Scientist: An arginine stands on one of the target's helices, beside a patch of leucines and aromatic rings. The target is a transcriptional regulator from Vibrionaceae, possibly just one domain, and the binder is a nanobody, numbered sequentially rather than by an antibody scheme.

Target: MHCQKPLYQCFFKAQDRFQDKLTQGGFEPDVIQDYIHSTMNLSSFYEPGAMHENTLLCELFLRRLYFDMLDAIQDPVRSRIFRRVCLDSIHTPLLCLKRFYYHWDDGDIRFLQLQQQLQRIQAPLD

Starting nanobody: QVQLVESGGGLVQAEGSLRLSCLVSGDFSIFLELGWYRQAPGKQREFVARILPIGIIDYADSVRGRFTISKDNSKKTLYLQMGSLQPEDTAVYYCRLQVSRDYWGQGTQVTVSS

A model of the two together, with the target as the first chain:
Amino acid sequence: MHCQKPLYQCFFKAQDRFQDKLTQGGFEPDVIQDYIHSTMNLSSFYEPGAMHENTLLCELFLRRLYFDMLDAIQDPVRSRIFRRVCLDSIHTPLLCLKRFYYHWDDGDIRFLQLQQQLQRIQAPLD
Amino acid sequence: QVQLVESGGGLVQAEGSLRLSCLVSGDFSIFLELGWYRQAPGKQREFVARILPIGIIDYADSVRGRFTISKDNSKKTLYLQMGSLQPEDTAVYYCRLQVSRDYWGQGTQVTVSS
């Protein structure tokens, strides 16, 4: 119980910083890295085989991070540099989701769907 | 898909109380956050209170001790009991369900007169 609260506090702080578009005046790579790292720490607490395993929560945290970054890449309110760092960093949560989905019989299909969403964004760069 | 409808806002005198409700349509059996945010005129939307997985409850420092968040799973309703209200609490209050994406309600106006 007590050991989870710091993980949640770090996650929500990092998520709030990531989602706060008003402070995005330039290049802030630690905002993106803090969100990735806090999500990985929290999701790994629940991962398959862990003491407090909760595969639904593990998946949900990782998917939230992935779609937040995917949305940020496409968001014209975000700076060009912020969107580029998201694009360069999104492989990290994508690999975490790959490793997670390999626990399921249809995991390659679930992972392919996520990979295809990213590929669609990369194709039409203006 | 998922819809959130806030109610219970209105005009109340300072030191008064008000209870906000948020009816959630759709499946919300698992979530990252179910909570309340508020936005005063000319300000950014700010966190008020949230329920996390496993029943952890978190409050913004500005409302701790005055506001209470709760939910009723059978009624699919999130509540915010607001006490000792001050003019600074005047805002549009929004409920939020965070899963892999966000769902927000339309907001309900709370006005605290002095």

How do they meet?

Colleague: All structures and binding effects here are computed predictions, not measurements. That arginine is the target's R64, which forms a salt bridge with D102 in the binder's CDR3. From CDR1, L32 lies against the target's L60, F61 and R64, while CDR2 covers its Y8 and F12. The binder's R96 and Q98 hydrogen-bond to the target's Q19 and Q15, respectively.

Scientist: What does D102Q do in CDR3?

Colleague: It ranks worse than the starting design. The salt bridge to the target's R64 disappears, and the neutral glutamine only grazes R64 and Q19. The binder's Q98 also loses its hold on R64. A new hydrogen bond from the binder's S100 backbone to that arginine apparently cannot replace the charge pairing.

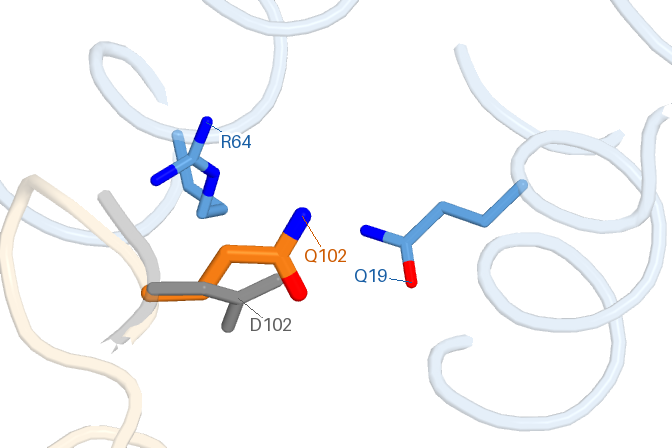
D102Q near the target's Q19 and R64, with the old side chain gray, the new one orange and target residues blue. In every panel, a dashed line is a polar contact in that particular model; the text goes by what most predictions agree on, which may be fewer bonds.

Scientist: And L32F, in CDR1?

Colleague: That candidate scores far below the start. Leucine fits against the target's L60, F61 and R64, but with phenylalanine the nanobody has no reliable placement. The ring may be too bulky, though there are no dependable contacts to confirm it.

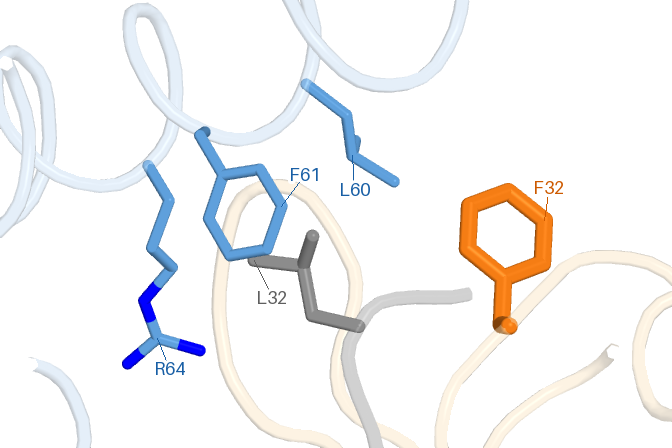
L32F laid onto the earlier pose, with the target's L60, F61 and R64.

Scientist: How does R101I fare in CDR3?

Colleague: Predicted affinity is essentially unchanged, so the start remains the running best. Arginine and isoleucine both merely brush the target's R64. In this design, the position seems too lightly engaged for its chemistry to matter much.

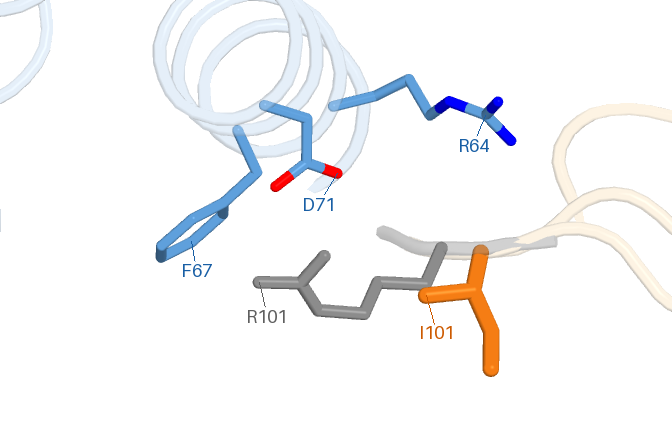
R101I beside the target's R64, F67 and D71.

Scientist: What about I30G/I56L, spanning CDR1 and CDR2?

Colleague: The pair ranks better and becomes the running best. The binder's I30 rests on the target's L56 and L57, whereas glycine only skims the target's L56 and L60. At binder position 56, leucine trades isoleucine's contact with the target's Y8 for a faint touch on K5. The binder's Q98 also drops its hydrogen bond to R64. These losses don't explain the gain, and neither edit can be credited alone.

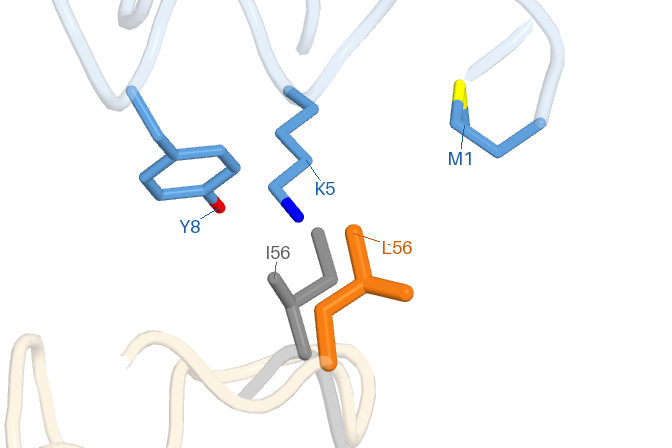
The binder's I56L edit with the target's M1, K5 and Y8.

Scientist: What happens with S29G/P53I, in the same two loops?

Colleague: It scores about level with the running best and is not kept. Binder position 29 goes from slight contact with the target's L56 to nothing steady. Isoleucine at 53 keeps proline's contact with the target's Y8 but swaps L57 for F12. Nearby, the binder's R50 leaves F12 for a salt bridge with the target's D16, amid other reshuffling around the aromatic rings. Gains and losses may simply cancel.

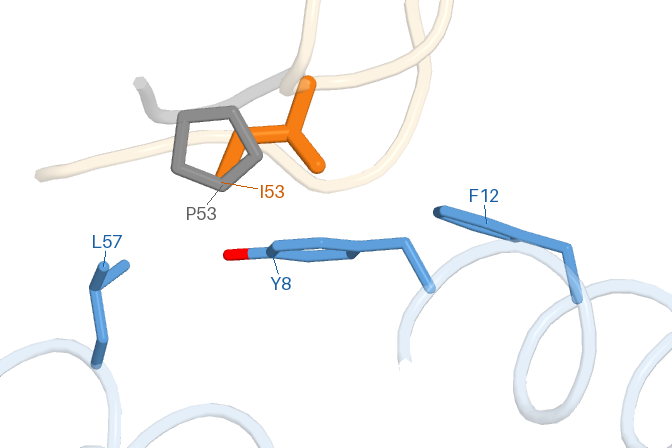
P53I among the target's Y8, F12 and L57.

Scientist: And V99T, in CDR3?

Colleague: Predicted affinity increases, and the edit is carried forward. Threonine itself only grazes the target's L60 and R64, much as valine grazes R64. The difference lies in its binder neighbors: S100 now leans on the target's F67, the R101 backbone hydrogen-bonds to R64, and D102 nestles against R64 as Q98 eases off. I infer that a polar side chain of similar size lets the loop settle more favorably.

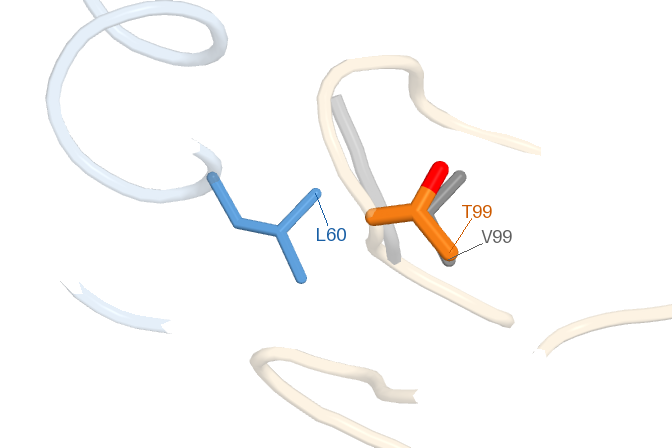
V99T next to the target's L60.

Scientist: How does the binder respond to E33S/L56W, in CDR1 and CDR2?

Colleague: It ranks worse than the running best. Serine keeps glutamate's contact with the target's F12. The binder's L56, which by now rests on the target's H2, becomes a tryptophan that also reaches Q4 and K5. A large ring may gain little on such a polar stretch, but the contacts don't show which edit is responsible.

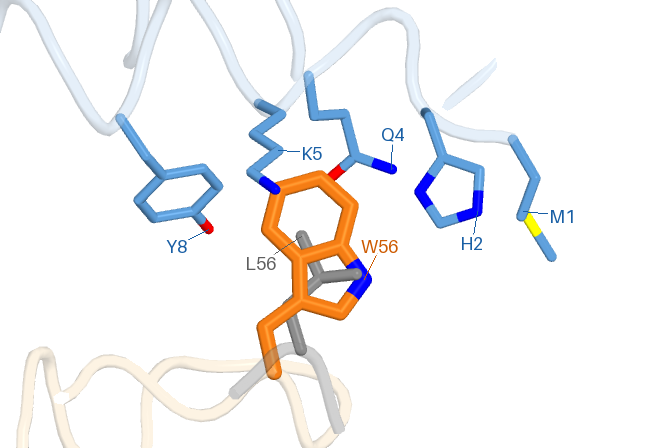
The binder's L56W edit with the target's M1, H2, Q4, K5 and Y8.

Scientist: What comes of D102T in CDR3?

Colleague: Predicted affinity decreases sharply. Threonine offers the target's R64 a hydrogen bond in place of aspartate's salt bridge and close fit. The binder's R96 also loses its bond to the target's Q19, and the binder's S100 comes away from R63 and F67. Taken with the glutamine result, this suggests that the position needs negative charge and that polarity alone is not enough.

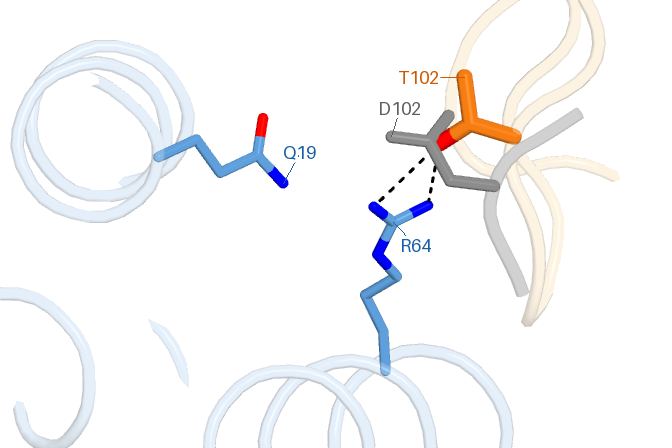
D102T with the target's Q19 and R64.

Scientist: And L32D in CDR1?

Colleague: It ranks far worse, and the complex has no trustworthy arrangement. Aspartate might seem a partner for the target's R64, but the leucine it replaces also covers L60 and F61. Putting a charge against those nonpolar side chains probably means an expensive loss of surrounding water.

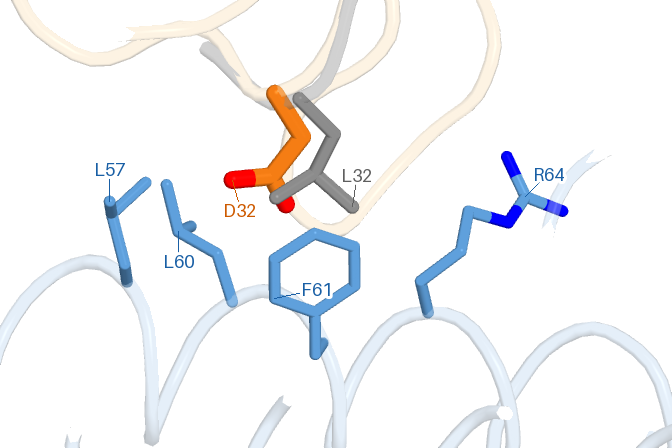
L32D laid onto the earlier pose, with the target's L57, L60, F61 and R64.

Scientist: What does R50H do in CDR2?

Colleague: This candidate scores far below the running best. Arginine lies against the target's F12, and with histidine the binding position becomes uncertain. Arginine's long chain and flat, charged tip suit an aromatic face, so the shorter, mostly neutral histidine may lack the reach or the charge.

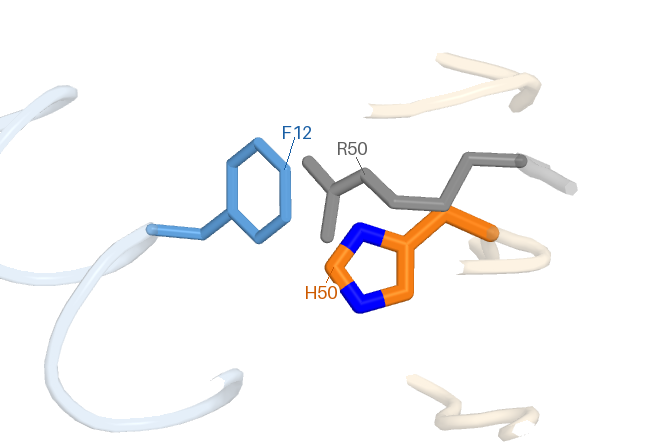
R50H beside the target's F12.

Scientist: How about S100D in CDR3?

Colleague: It scores above the running best and takes its place. Serine already touches the target's R63 and F67. Aspartate keeps both, adds L60 and forms a salt bridge with R63. The binder's R101 backbone bond to R64 goes, as does some of D102's close fit there, but the new charge pair plausibly outweighs that. The neighboring target arginines now each have an acidic partner.

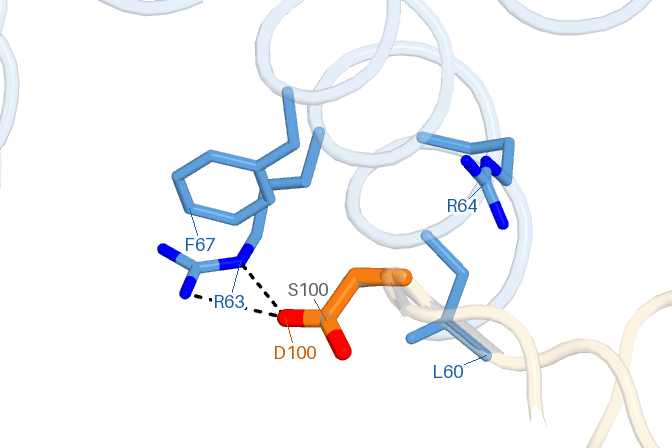
S100D with the target's L60, R63, R64 and F67.

Scientist: Where does L32M, in CDR1, land?

Colleague: Far below the running best. Methionine touches the target's L60, F61 and R64 just as leucine does, yet the nanobody shifts. Its framework Q44 leaves the target's L22, its R96 loses the bond to Q19, and its D100 comes off F67. Leucine's branched shape seems to help position the whole binder in a way that hydrophobicity alone does not.

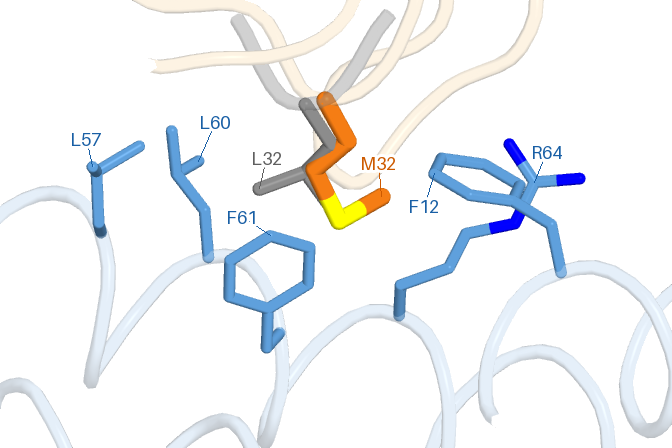
L32M among the target's F12, L57, L60, F61 and R64.

Scientist: And S29M/D100I, in CDR1 and CDR3?

Colleague: Predicted affinity decreases, and the nanobody docks differently. Methionine has no steady contact where serine brushes the target's L56. Isoleucine abandons the target's L60, R63 and F67 for its Y101, W104 and R110, with a backbone hydrogen bond to its E59. Losing the R63 salt bridge could favor that move, although the two edits are not separated.

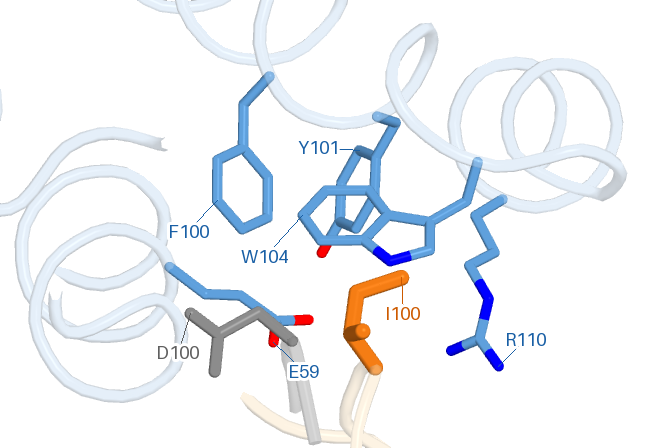
D100I with the old binder laid onto the new pose, showing the target's E59, F100, Y101, W104 and R110.

Scientist: What about L32E in CDR1?

Colleague: It ranks far worse, with no dependable docking. Glutamate reaches farther than aspartate, but it presumably brings the same problem: a charge where leucine covers the target's L60 and F61. Having R64 nearby does not appear to compensate.

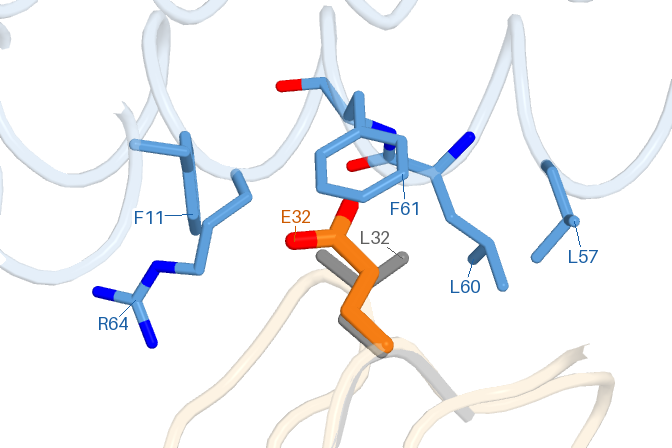
L32E laid onto the earlier pose, with the target's F11, L57, L60, F61 and R64.

Scientist: How does I54L do in CDR2?

Colleague: Predicted affinity decreases steeply. Isoleucine scarcely meets the target's Q4, and leucine only skims Q4 and Y46, so the direct contacts explain little. The binder shifts, however, taking its Q44 off the target's L22 and its D100 off L60. Isoleucine branches closer to the backbone, which may help hold the loop's shape.

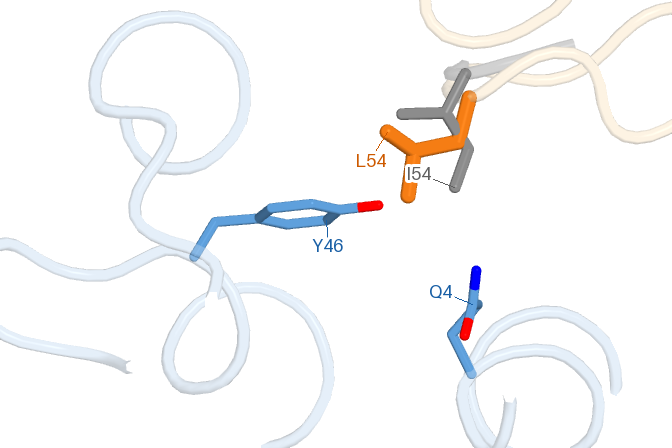
I54L near the target's Q4 and Y46.

Scientist: And P53F, also in CDR2?

Colleague: That scores below the running best. Phenylalanine keeps proline's contacts with the target's Y8 and L57 and extends to F12, L42, Y46 and F61. Meanwhile the binder's E33 loses F12, its D100 loses L60, and its R96 comes close to the like-charged R64. The ring seems to gain local contact at the expense of the fit elsewhere.

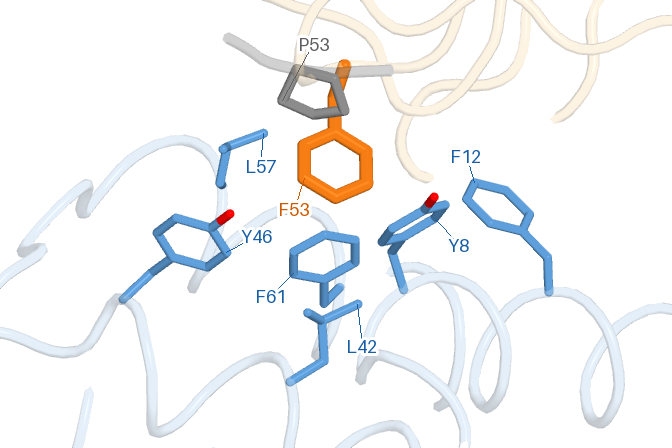
P53F among the target's Y8, F12, L42, Y46, L57 and F61.

Scientist: What does L32F do on the present running best?

Colleague: It ranks far worse here too. Leucine's seat on the target's L60, F61 and R64 again gives way to an unresolved placement. The edits adopted since the start evidently do not make this position more accepting of a ring.

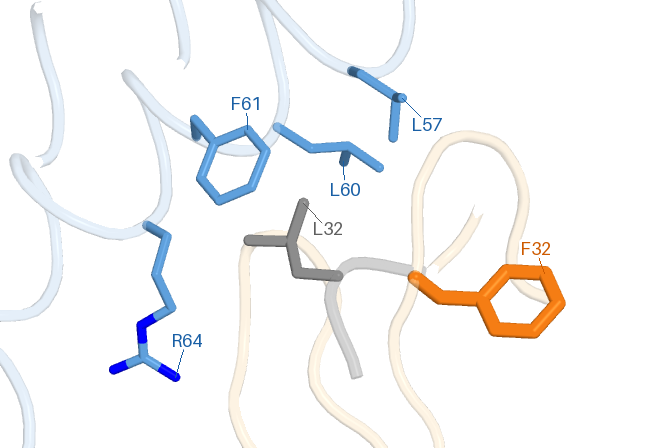
L32F laid onto the earlier pose, with the target's L57, L60, F61 and R64.

Scientist: What is the outcome for P53R in CDR2?

Colleague: A large decrease in predicted affinity, with no reliable model of the complex. Proline sits against the target's Y8 and L57, a largely nonpolar spot that probably suits a long, charged side chain poorly. Proline's rigidity may not be essential, since isoleucine holds level when paired with S29G.

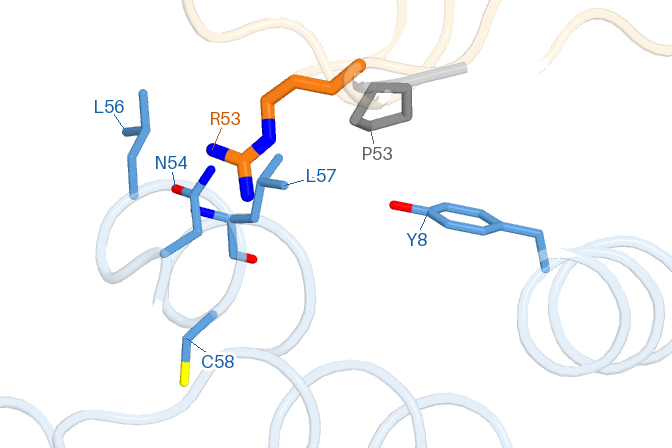
P53R laid onto the earlier pose, with the target's Y8, N54, L56, L57 and C58.

Scientist: And E33A in CDR1?

Colleague: It ranks about the same, so the running best stays. Alanine still touches the target's F12, suggesting that glutamate's acidic tip adds little. The binder's D102 fits closer to R64, while its R96 approaches that same positive charge. This tolerance makes tryptophan the likelier cause of the drop with E33S/L56W, though it does not prove it.

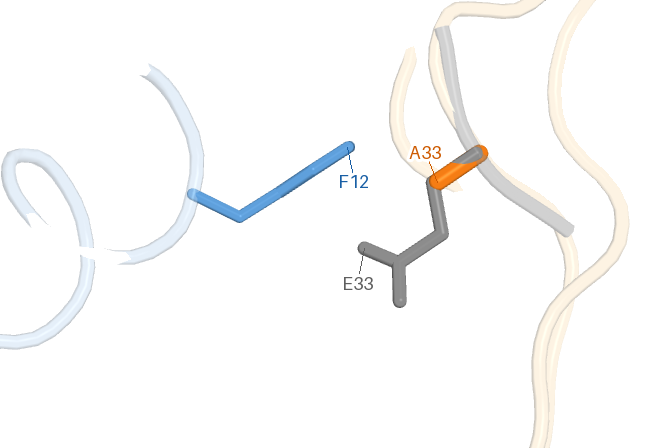
E33A beside the target's F12.

Scientist: Which design comes out best overall?

Colleague: The one carrying I30G/I56L/V99T/S100D, which ranks far better than the start and has a confidently predicted interface. In it, the binder's L56 lies against the target's H2 and Y8. The binder's R101, only lightly engaged at the start, rests on the target's F67 and forms a salt bridge with D71.

Final nanobody: QVQLVESGGGLVQAEGSLRLSCLVSGDFSGFLELGWYRQAPGKQREFVARILPIGLIDYADSVRGRFTISKDNSKKTLYLQMGSLQPEDTAVYYCRLQTDRDYWGQGTQVTVSS

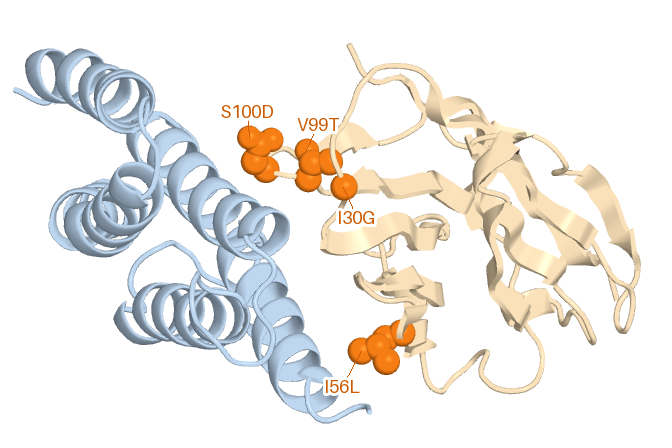
The whole final complex, with the target pale blue, the binder pale orange and the side chains that differ from the start as orange spheres.

Scientist: So what does this target want from a binder?

Colleague: The predictions favor a closely fitted nonpolar patch with acidic residues beside it. On the binder, that means leucine at 32 against the target's L60 and F61, and aspartates at 100 and 102 for the target's R63 and R64. Around the target's Y8 and F12, they favor the binder's R50 and a modest nonpolar residue at 53, supported by isoleucine at 54. Threonine at 99 appears to help seat CDR3, while position 33 tolerates alanine. The binder's R96 and Q98 supply hydrogen bonds to the target's Q19 and Q15, though neither is varied.

The predictions disfavor neutralizing binder position 102, putting a ring or a charge at 32 or 53, and even the mild-looking swaps L32M, R50H and I54L. Extra local contact is a poor bargain when it unsettles the rest of the interface.